Q: The target is a bacterial DUF4274 domain-containing protein.

Target sequence: MYYQNWSELKKFNPVKDGKWDQELLYEYLVSSCYKNFEQPLNDFFSSYQNDEALAELLFDFLLNEEYDGSESQIGAAFYLSKFDKTILKKKKGLLLQAQQNPVNWKRPFKDNSYLEWL

Starting minibinder, 88 residues: SKQKVKVIKKVEDGEPVANIAIRVSREKYRKVLEQLRDRGYILAVKTKKLEDGRYIVDARLRYDERLISTIKRILKENGIDVDLEVIE

Folding the sequences together gives this model.
Amino acid sequence: MYYQNWSELKKFNPVKDGKWDQELLYEYLVSSCYKNFEQPLNDFFSSYQNDEALAELLFDFLLNEEYDGSESQIGAAFYLSKFDKTILKKKKGLLLQAQQNPVNWKRPFKDNSYLEWL
Amino acid sequence: SKQKVKVIKKVEDGEPVANIAIRVSREKYRKVLEQLRDRGYILAVKTKKLEDGRYIVDARLRYDERLISTIKRILKENGIDVDLEVIE
């Protein structure tokens, strides 16, 4: 699966019974970034802004070197910036680590204005 | 080492693009991506770490008449020896 539009992606739901499929979530994040975070992918993620299991996976996409240079890192940062602030405050150290990550920075984190509220 | 790499041309949403996948060390692919992004070629990138420690870097690029020569130069400058085949 590679850079799908929403009509194709919605056939492959990345969450079932509160459990996230990491490979499908990766495709959702890459596609969301490629389409400039337009609807309906924004609507999809808006329902999960208090989902701690999702937050943990988004931090893994953001910080795990396996994904260095991937648009999944931008997608993860974008949707984490919209998460419930009580969840994000518990993870402040990870957000600061992501802000300072030199690999992600070459593109996604040089302008970290979306993290200014921390 | 000489790997064979396919550059798959296509049109997506009216825009000429190319898909490419290369196996490369983390240090080298980071430099290649930086140079391609600086020139405005990168549309999207996926990465996957392999069991041998190298990465598959799977990229969608904006295609123009200079892309192939630019990729060849960037890869050579970063010590990545590949055999590119352009597929229409």

How does this design sit on the target?

A: All structures and outcomes here are computed predictions, untested by experiment. The binder mainly uses helix 1 and strands 3 and 4. On strand 3, V45 pairs backbones with target E71, while K46 lies against target Y2, Y26 and V30 and forms a salt bridge with E27. Binder R26, R37 and K49 meet an acidic stretch containing target E65, D68 and E71. Each mutant is compared with the template, the best design so far.

Q: What does the replacement D58Q do on binder strand 4?

A: Predicted affinity is lower. Glutamine keeps aspartate's backbone hydrogen bond to target Y2, and binder R60 gains contact with target Y34. The contacts don't explain the drop, though losing the negative charge may matter.

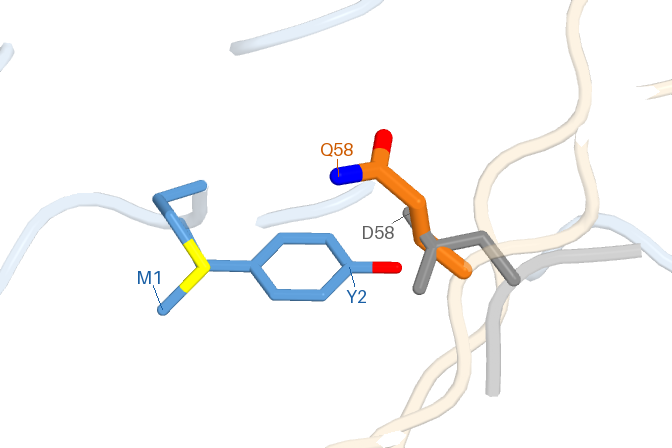
D58Q near target M1 and Y2, with the old side chain gray, the new one orange and target residues blue. The close-ups each come from a single predicted structure, whose polar contacts are dashed; a bond that most other predictions lack is treated as absent in the text.

Q: And N19E, on strand 2?

A: It ranks about the same, so the template stays. Asparagine only grazes target Y2 and glutamate has no lasting contact, suggesting a peripheral position.

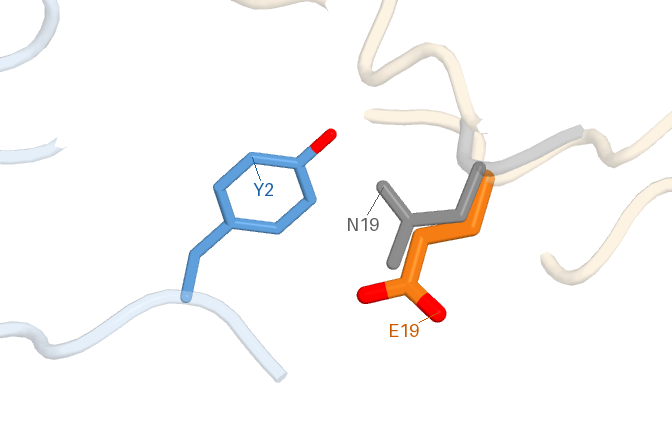
N19E with target Y2.

Q: How does D58N fare?

A: It is predicted to bind worse. Asparagine preserves the backbone bond to target Y2 and nearly matches aspartate's shape, which again points to charge.

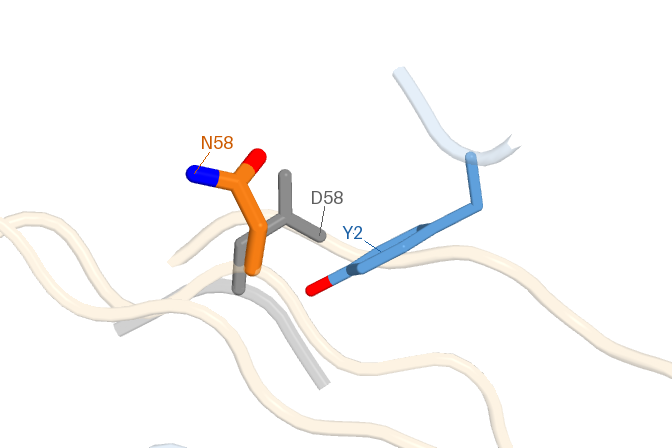
D58N with target Y2.

Q: What about R60F, on strand 4?

A: Predicted affinity is higher, and this becomes the template. Arginine rests against target Y2 and Y3, whereas phenylalanine meets Y2 and Y34. An uncharged aromatic ring plausibly suits these tyrosines better.

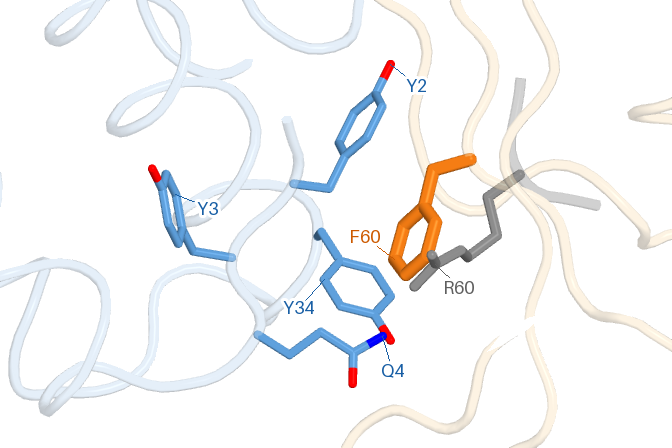
R60F with target Y2, Y3, Q4 and Y34.

Q: What happens with Y29I in helix 1, K46R on strand 3 and F60R together?

A: The mutant ranks far worse and has no reliable placement, so its contacts are unknown. In the template, Y29 hydrogen bonds to the backbone of target D68, K46 pairs with target E27, and F60 meets the target tyrosines. Undoing R60F probably contributes, but the effects can't be separated.

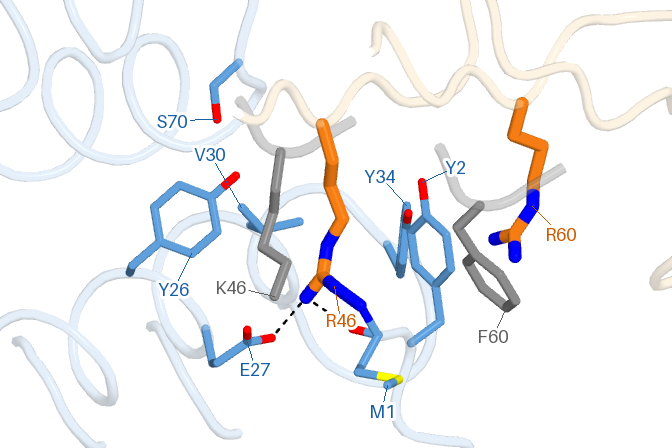
K46R and F60R with target Y2, Y26, E27, V30 and Y34.

Q: And K10E and E12V on strand 1, with A59P on strand 4?

A: Predicted affinity is far lower. Locally little changes: position 10 stays off the target, 12 still touches target Q4, and 59 still skims target Y2. However, binder R37, V45 and K46 lose hydrogen bonds. Proline lacks a backbone amide hydrogen and may distort the sheet, though it isn't tested alone.

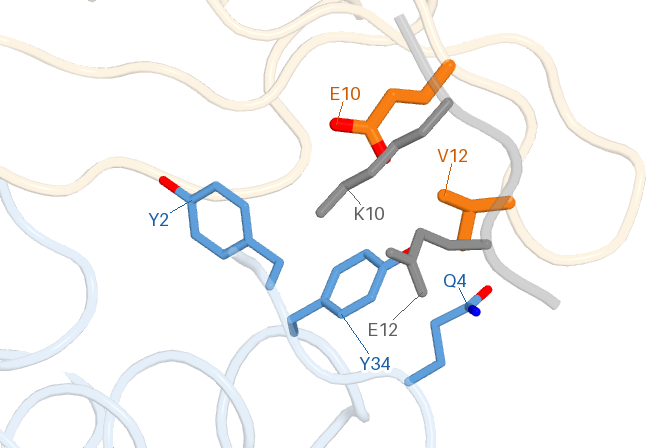
E12V and K10E with target Y2, Q4 and Y34.

Q: What does R30H do in helix 1?

A: It ranks worse. The template's arginine forms a salt bridge with target D68, while histidine, usually neutral, merely rests against it. That lost pairing may be the cost, along with binder V45 losing contacts with target G69 and S70.

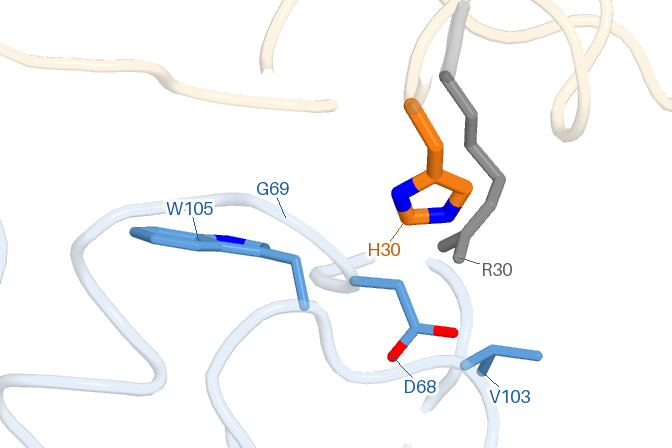
R30H with target D68, G69, V103 and W105.

Q: And R26M, in the same helix?

A: This mutant is predicted to bind far worse. A salt bridge to target D68 gives way to a faint contact with target E65, and binder V45 loses the same contacts as before. This acidic patch appears to favor a positive partner.

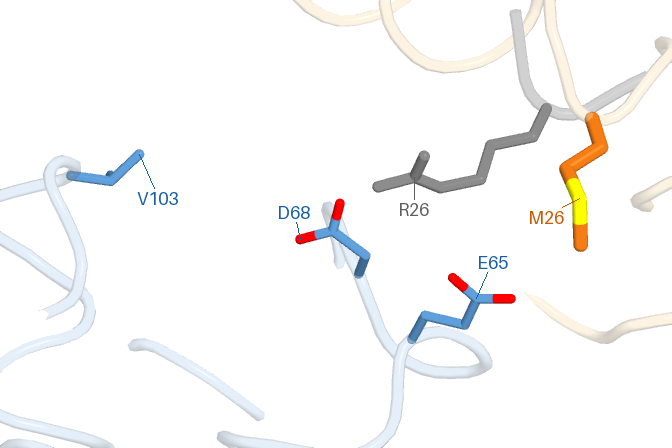
R26M with target E65, D68 and V103.

Q: How about A59L, on strand 4?

A: Predicted affinity is lower. Both residues hardly reach target Y2, so direct contacts offer no explanation. Binder V45 loses its backbone bond to target S70, but that also happens with N19E at no clear cost.

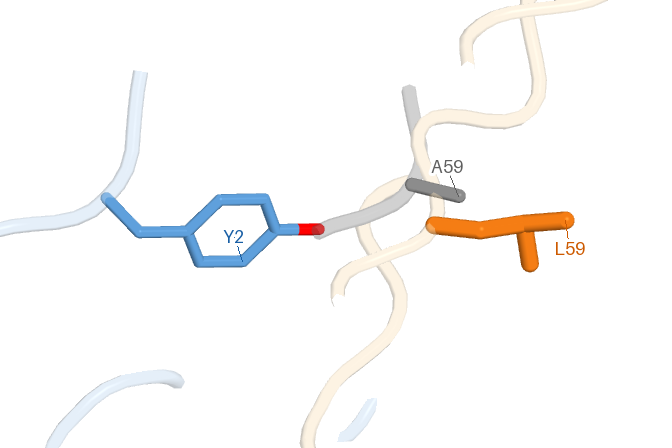
A59L with target Y2.

Q: What comes of T47K, on strand 3?

A: It ranks far worse. Lysine keeps threonine's hydrogen bonds to target Y26 and E66 and adds contacts with Y67 and D68. Meanwhile, binder R26 and K49 lose their salt bridges to target D68 and E65, respectively. The long, positive side chain may compete with its neighbors, costing more than it adds.

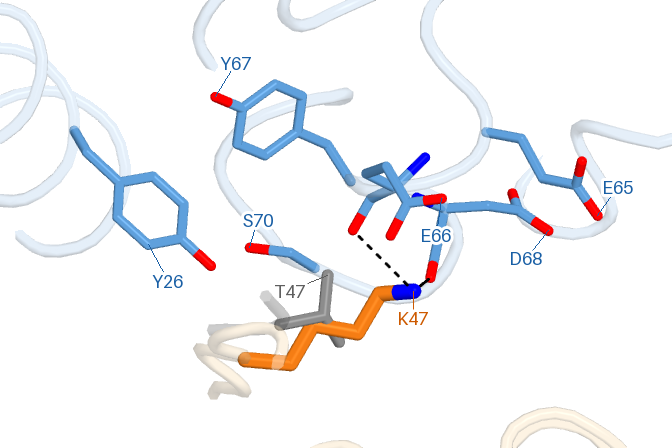
T47K with target Y26, E65, E66, Y67 and D68.

Q: And D58R?

A: It is predicted to bind worse. Arginine still lies against target Y2 but loses the backbone bond to it, and new hydrogen bonds from binder K46 and T47 apparently don't compensate. Like glutamine and asparagine, it removes the negative charge, a plausible common cause.

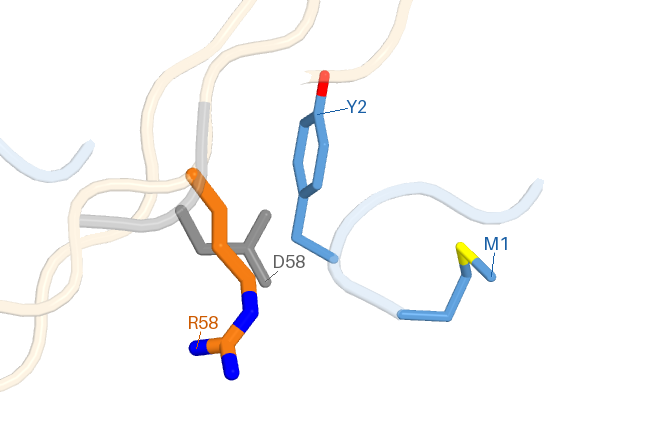
D58R with target M1 and Y2.

Q: What about Y29M, in helix 1?

A: This ranks better and becomes the template, with F60 retained. Tyrosine's hydrogen bond to the backbone of target D68 is exchanged for methionine lying along D68 and G69, and binder T47 now bonds to that backbone. A flexible side chain may fit this target loop more comfortably. Elsewhere, binder E15 takes over from D13 in pairing with target K35.

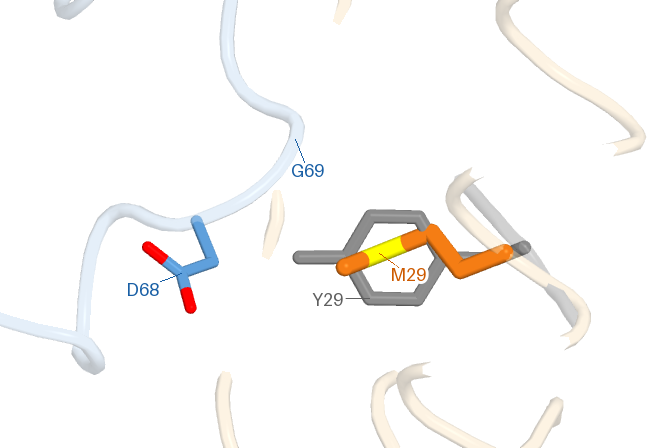
Y29M with target D68 and G69, the old binder overlaid on the new pose.

Q: How do K6E on strand 1, K46R and D58N fare together?

A: Predicted affinity is far lower. Position 6 stays clear of the target. R46 keeps most of lysine's contacts, including the salt bridge to target E27, but positions 46 and 58 both lose backbone bonds to target Y2. D58N is unfavorable alone on the starting design, though its share here is uncertain.

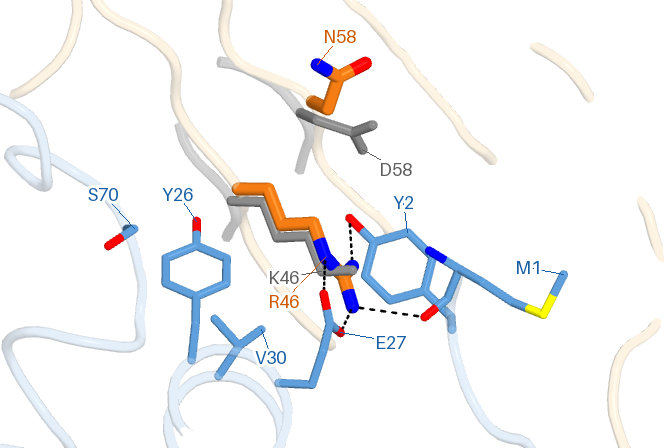
K46R and D58N with target M1, Y2, Y26, E27 and V30.

Q: And M29Y, with L43Y and V45Y on strand 3?

A: The mutant ranks far worse, with no dependable pose. In the template, M29 covers target D68 and G69, L43 touches target Y34, and V45 pairs backbones with target E71. Bulky rings might obstruct that close approach, but no single replacement can be blamed.

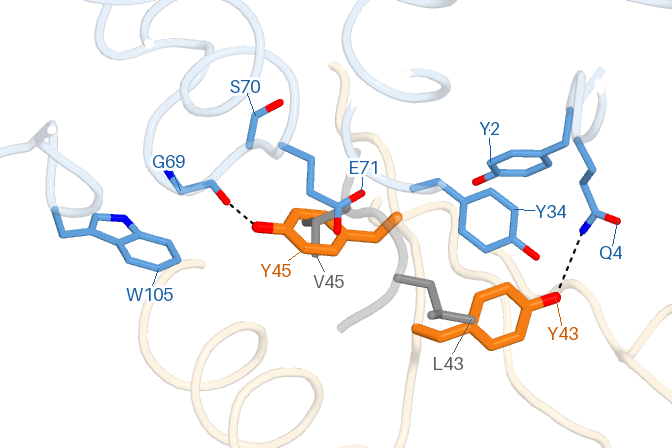
V45Y and L43Y with target Y34, G69, S70 and E71.

Q: What about R30H, with L43K and A44M on strand 3?

A: It is predicted to bind better, and all three enter the template. Here R30 only brushes target V103, whereas H30 sits against target D68, V103 and W105 and hydrogen bonds to K106. K43 keeps leucine's contact with target Y34, and M44 reaches target V30 and Y34 where alanine touches Y2.

R30H alone ranks worse on an earlier template, where it removes a salt bridge that this template lacks. That context may matter, or methionine's nonpolar reach may supply the gain, but the credit can't be assigned.

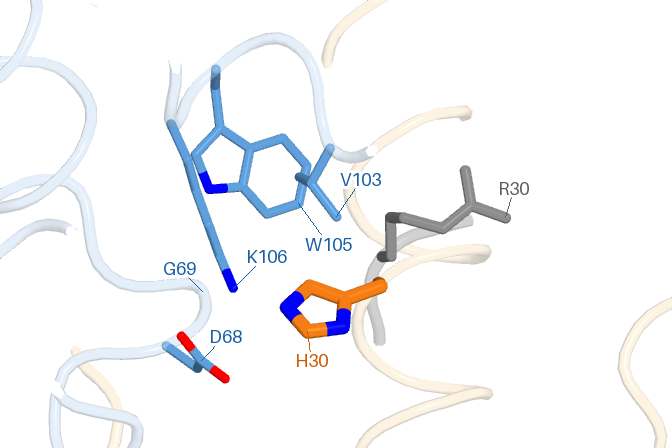
R30H with target D68, G69, V103, W105 and K106.

Q: What happens with R37I in helix 1, plus K43Y and M44R?

A: Predicted affinity is far lower. R37 pairs with target E71, bonds to the backbone of G69 and leans on I74 and W105; isoleucine keeps none of this. Y43 still meets target Y34, while R44 gives up target V30 and reaches Y2 and Y3. Losing R37 is a plausible cause, though not an isolated one.

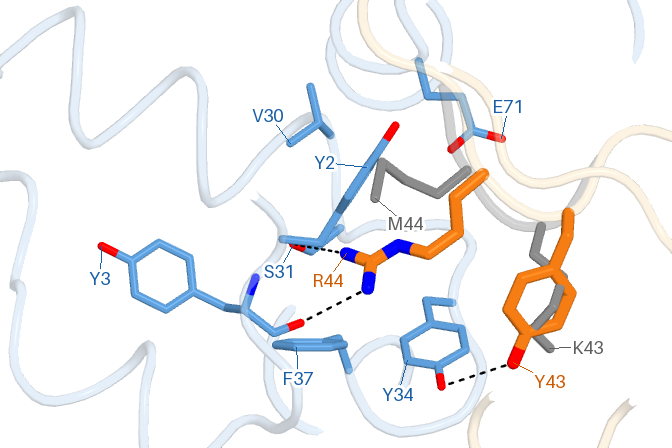
M44R and K43Y with target Y2, Y3, V30 and Y34.

Q: And I42Y, in the loop before strand 3?

A: It ranks far worse. Isoleucine has only marginal contact with target E71, and the mutant can't be placed with confidence, so contacts don't explain it. The larger ring may disturb the binder's own packing.

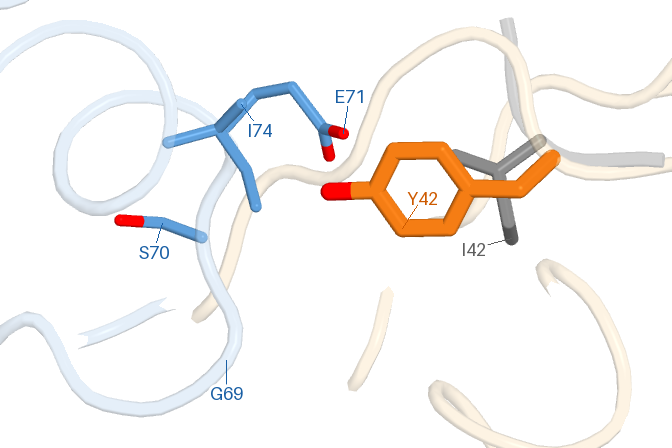
I42Y with target G69, S70, E71 and I74, the mutant overlaid on the earlier pose.

Q: What does Y55L do on strand 4?

A: It is predicted to bind far worse. Tyrosine hydrogen bonds to the backbone of target E65 and rests against D68, while leucine scarcely reaches target E66 and D68. The ring's reach and its hydroxyl probably both help.

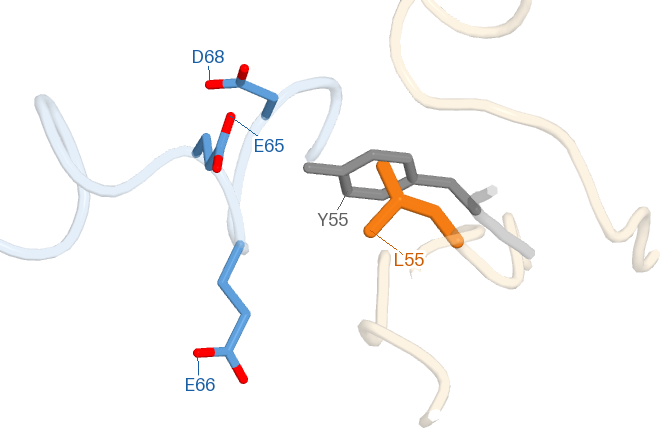
Y55L with target E65, E66 and D68.

Q: Which design is best overall?

A: The one carrying Y29M, R30H, L43K, A44M and R60F. It ranks far better than the start, and its interface is predicted with confidence.

Final sequence: SKQKVKVIKKVEDGEPVANIAIRVSREKMHKVLEQLRDRGYIKMVKTKKLEDGRYIVDAFLRYDERLISTIKRILKENGIDVDLEVIE

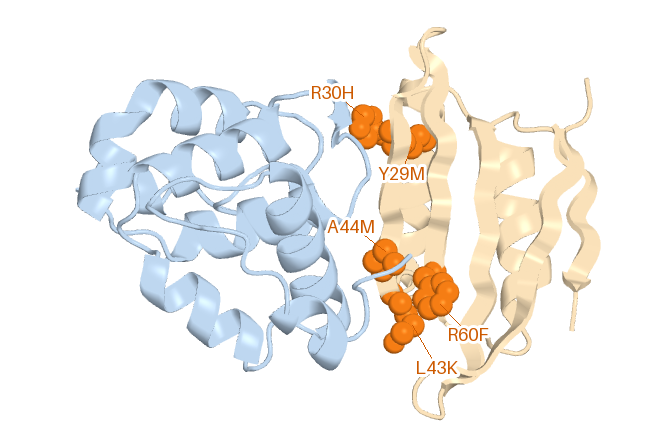
The final complex, with the target pale blue, the binder pale orange and side chains that differ from the start as orange spheres.

Q: So what does this target want from a binder?

A: The predictions favor well-placed positive side chains: binder R26 and K49 at target E65 and D68, R37 at target E71, and K46 at target E27. They also favor hydrogen bonds to the target's backbone, from binder V45, T47 and Y55.

Methionine at binder position 29 suits the target loop at D68 and G69. Phenylalanine is favored over arginine at 60, and aspartate over every alternative tried at 58, although neither is among the final contacts. Binder H30, K43 and M44 are supported only as a set, with H30 near target W105 and the others against target Y34.

The predictions disfavor removing the charge at binder position 26, lysine at 47, tyrosine at 42, and leucine at 55 or 59. Extra contacts seem to offer little when they displace the salt bridges along the target's acidic stretch.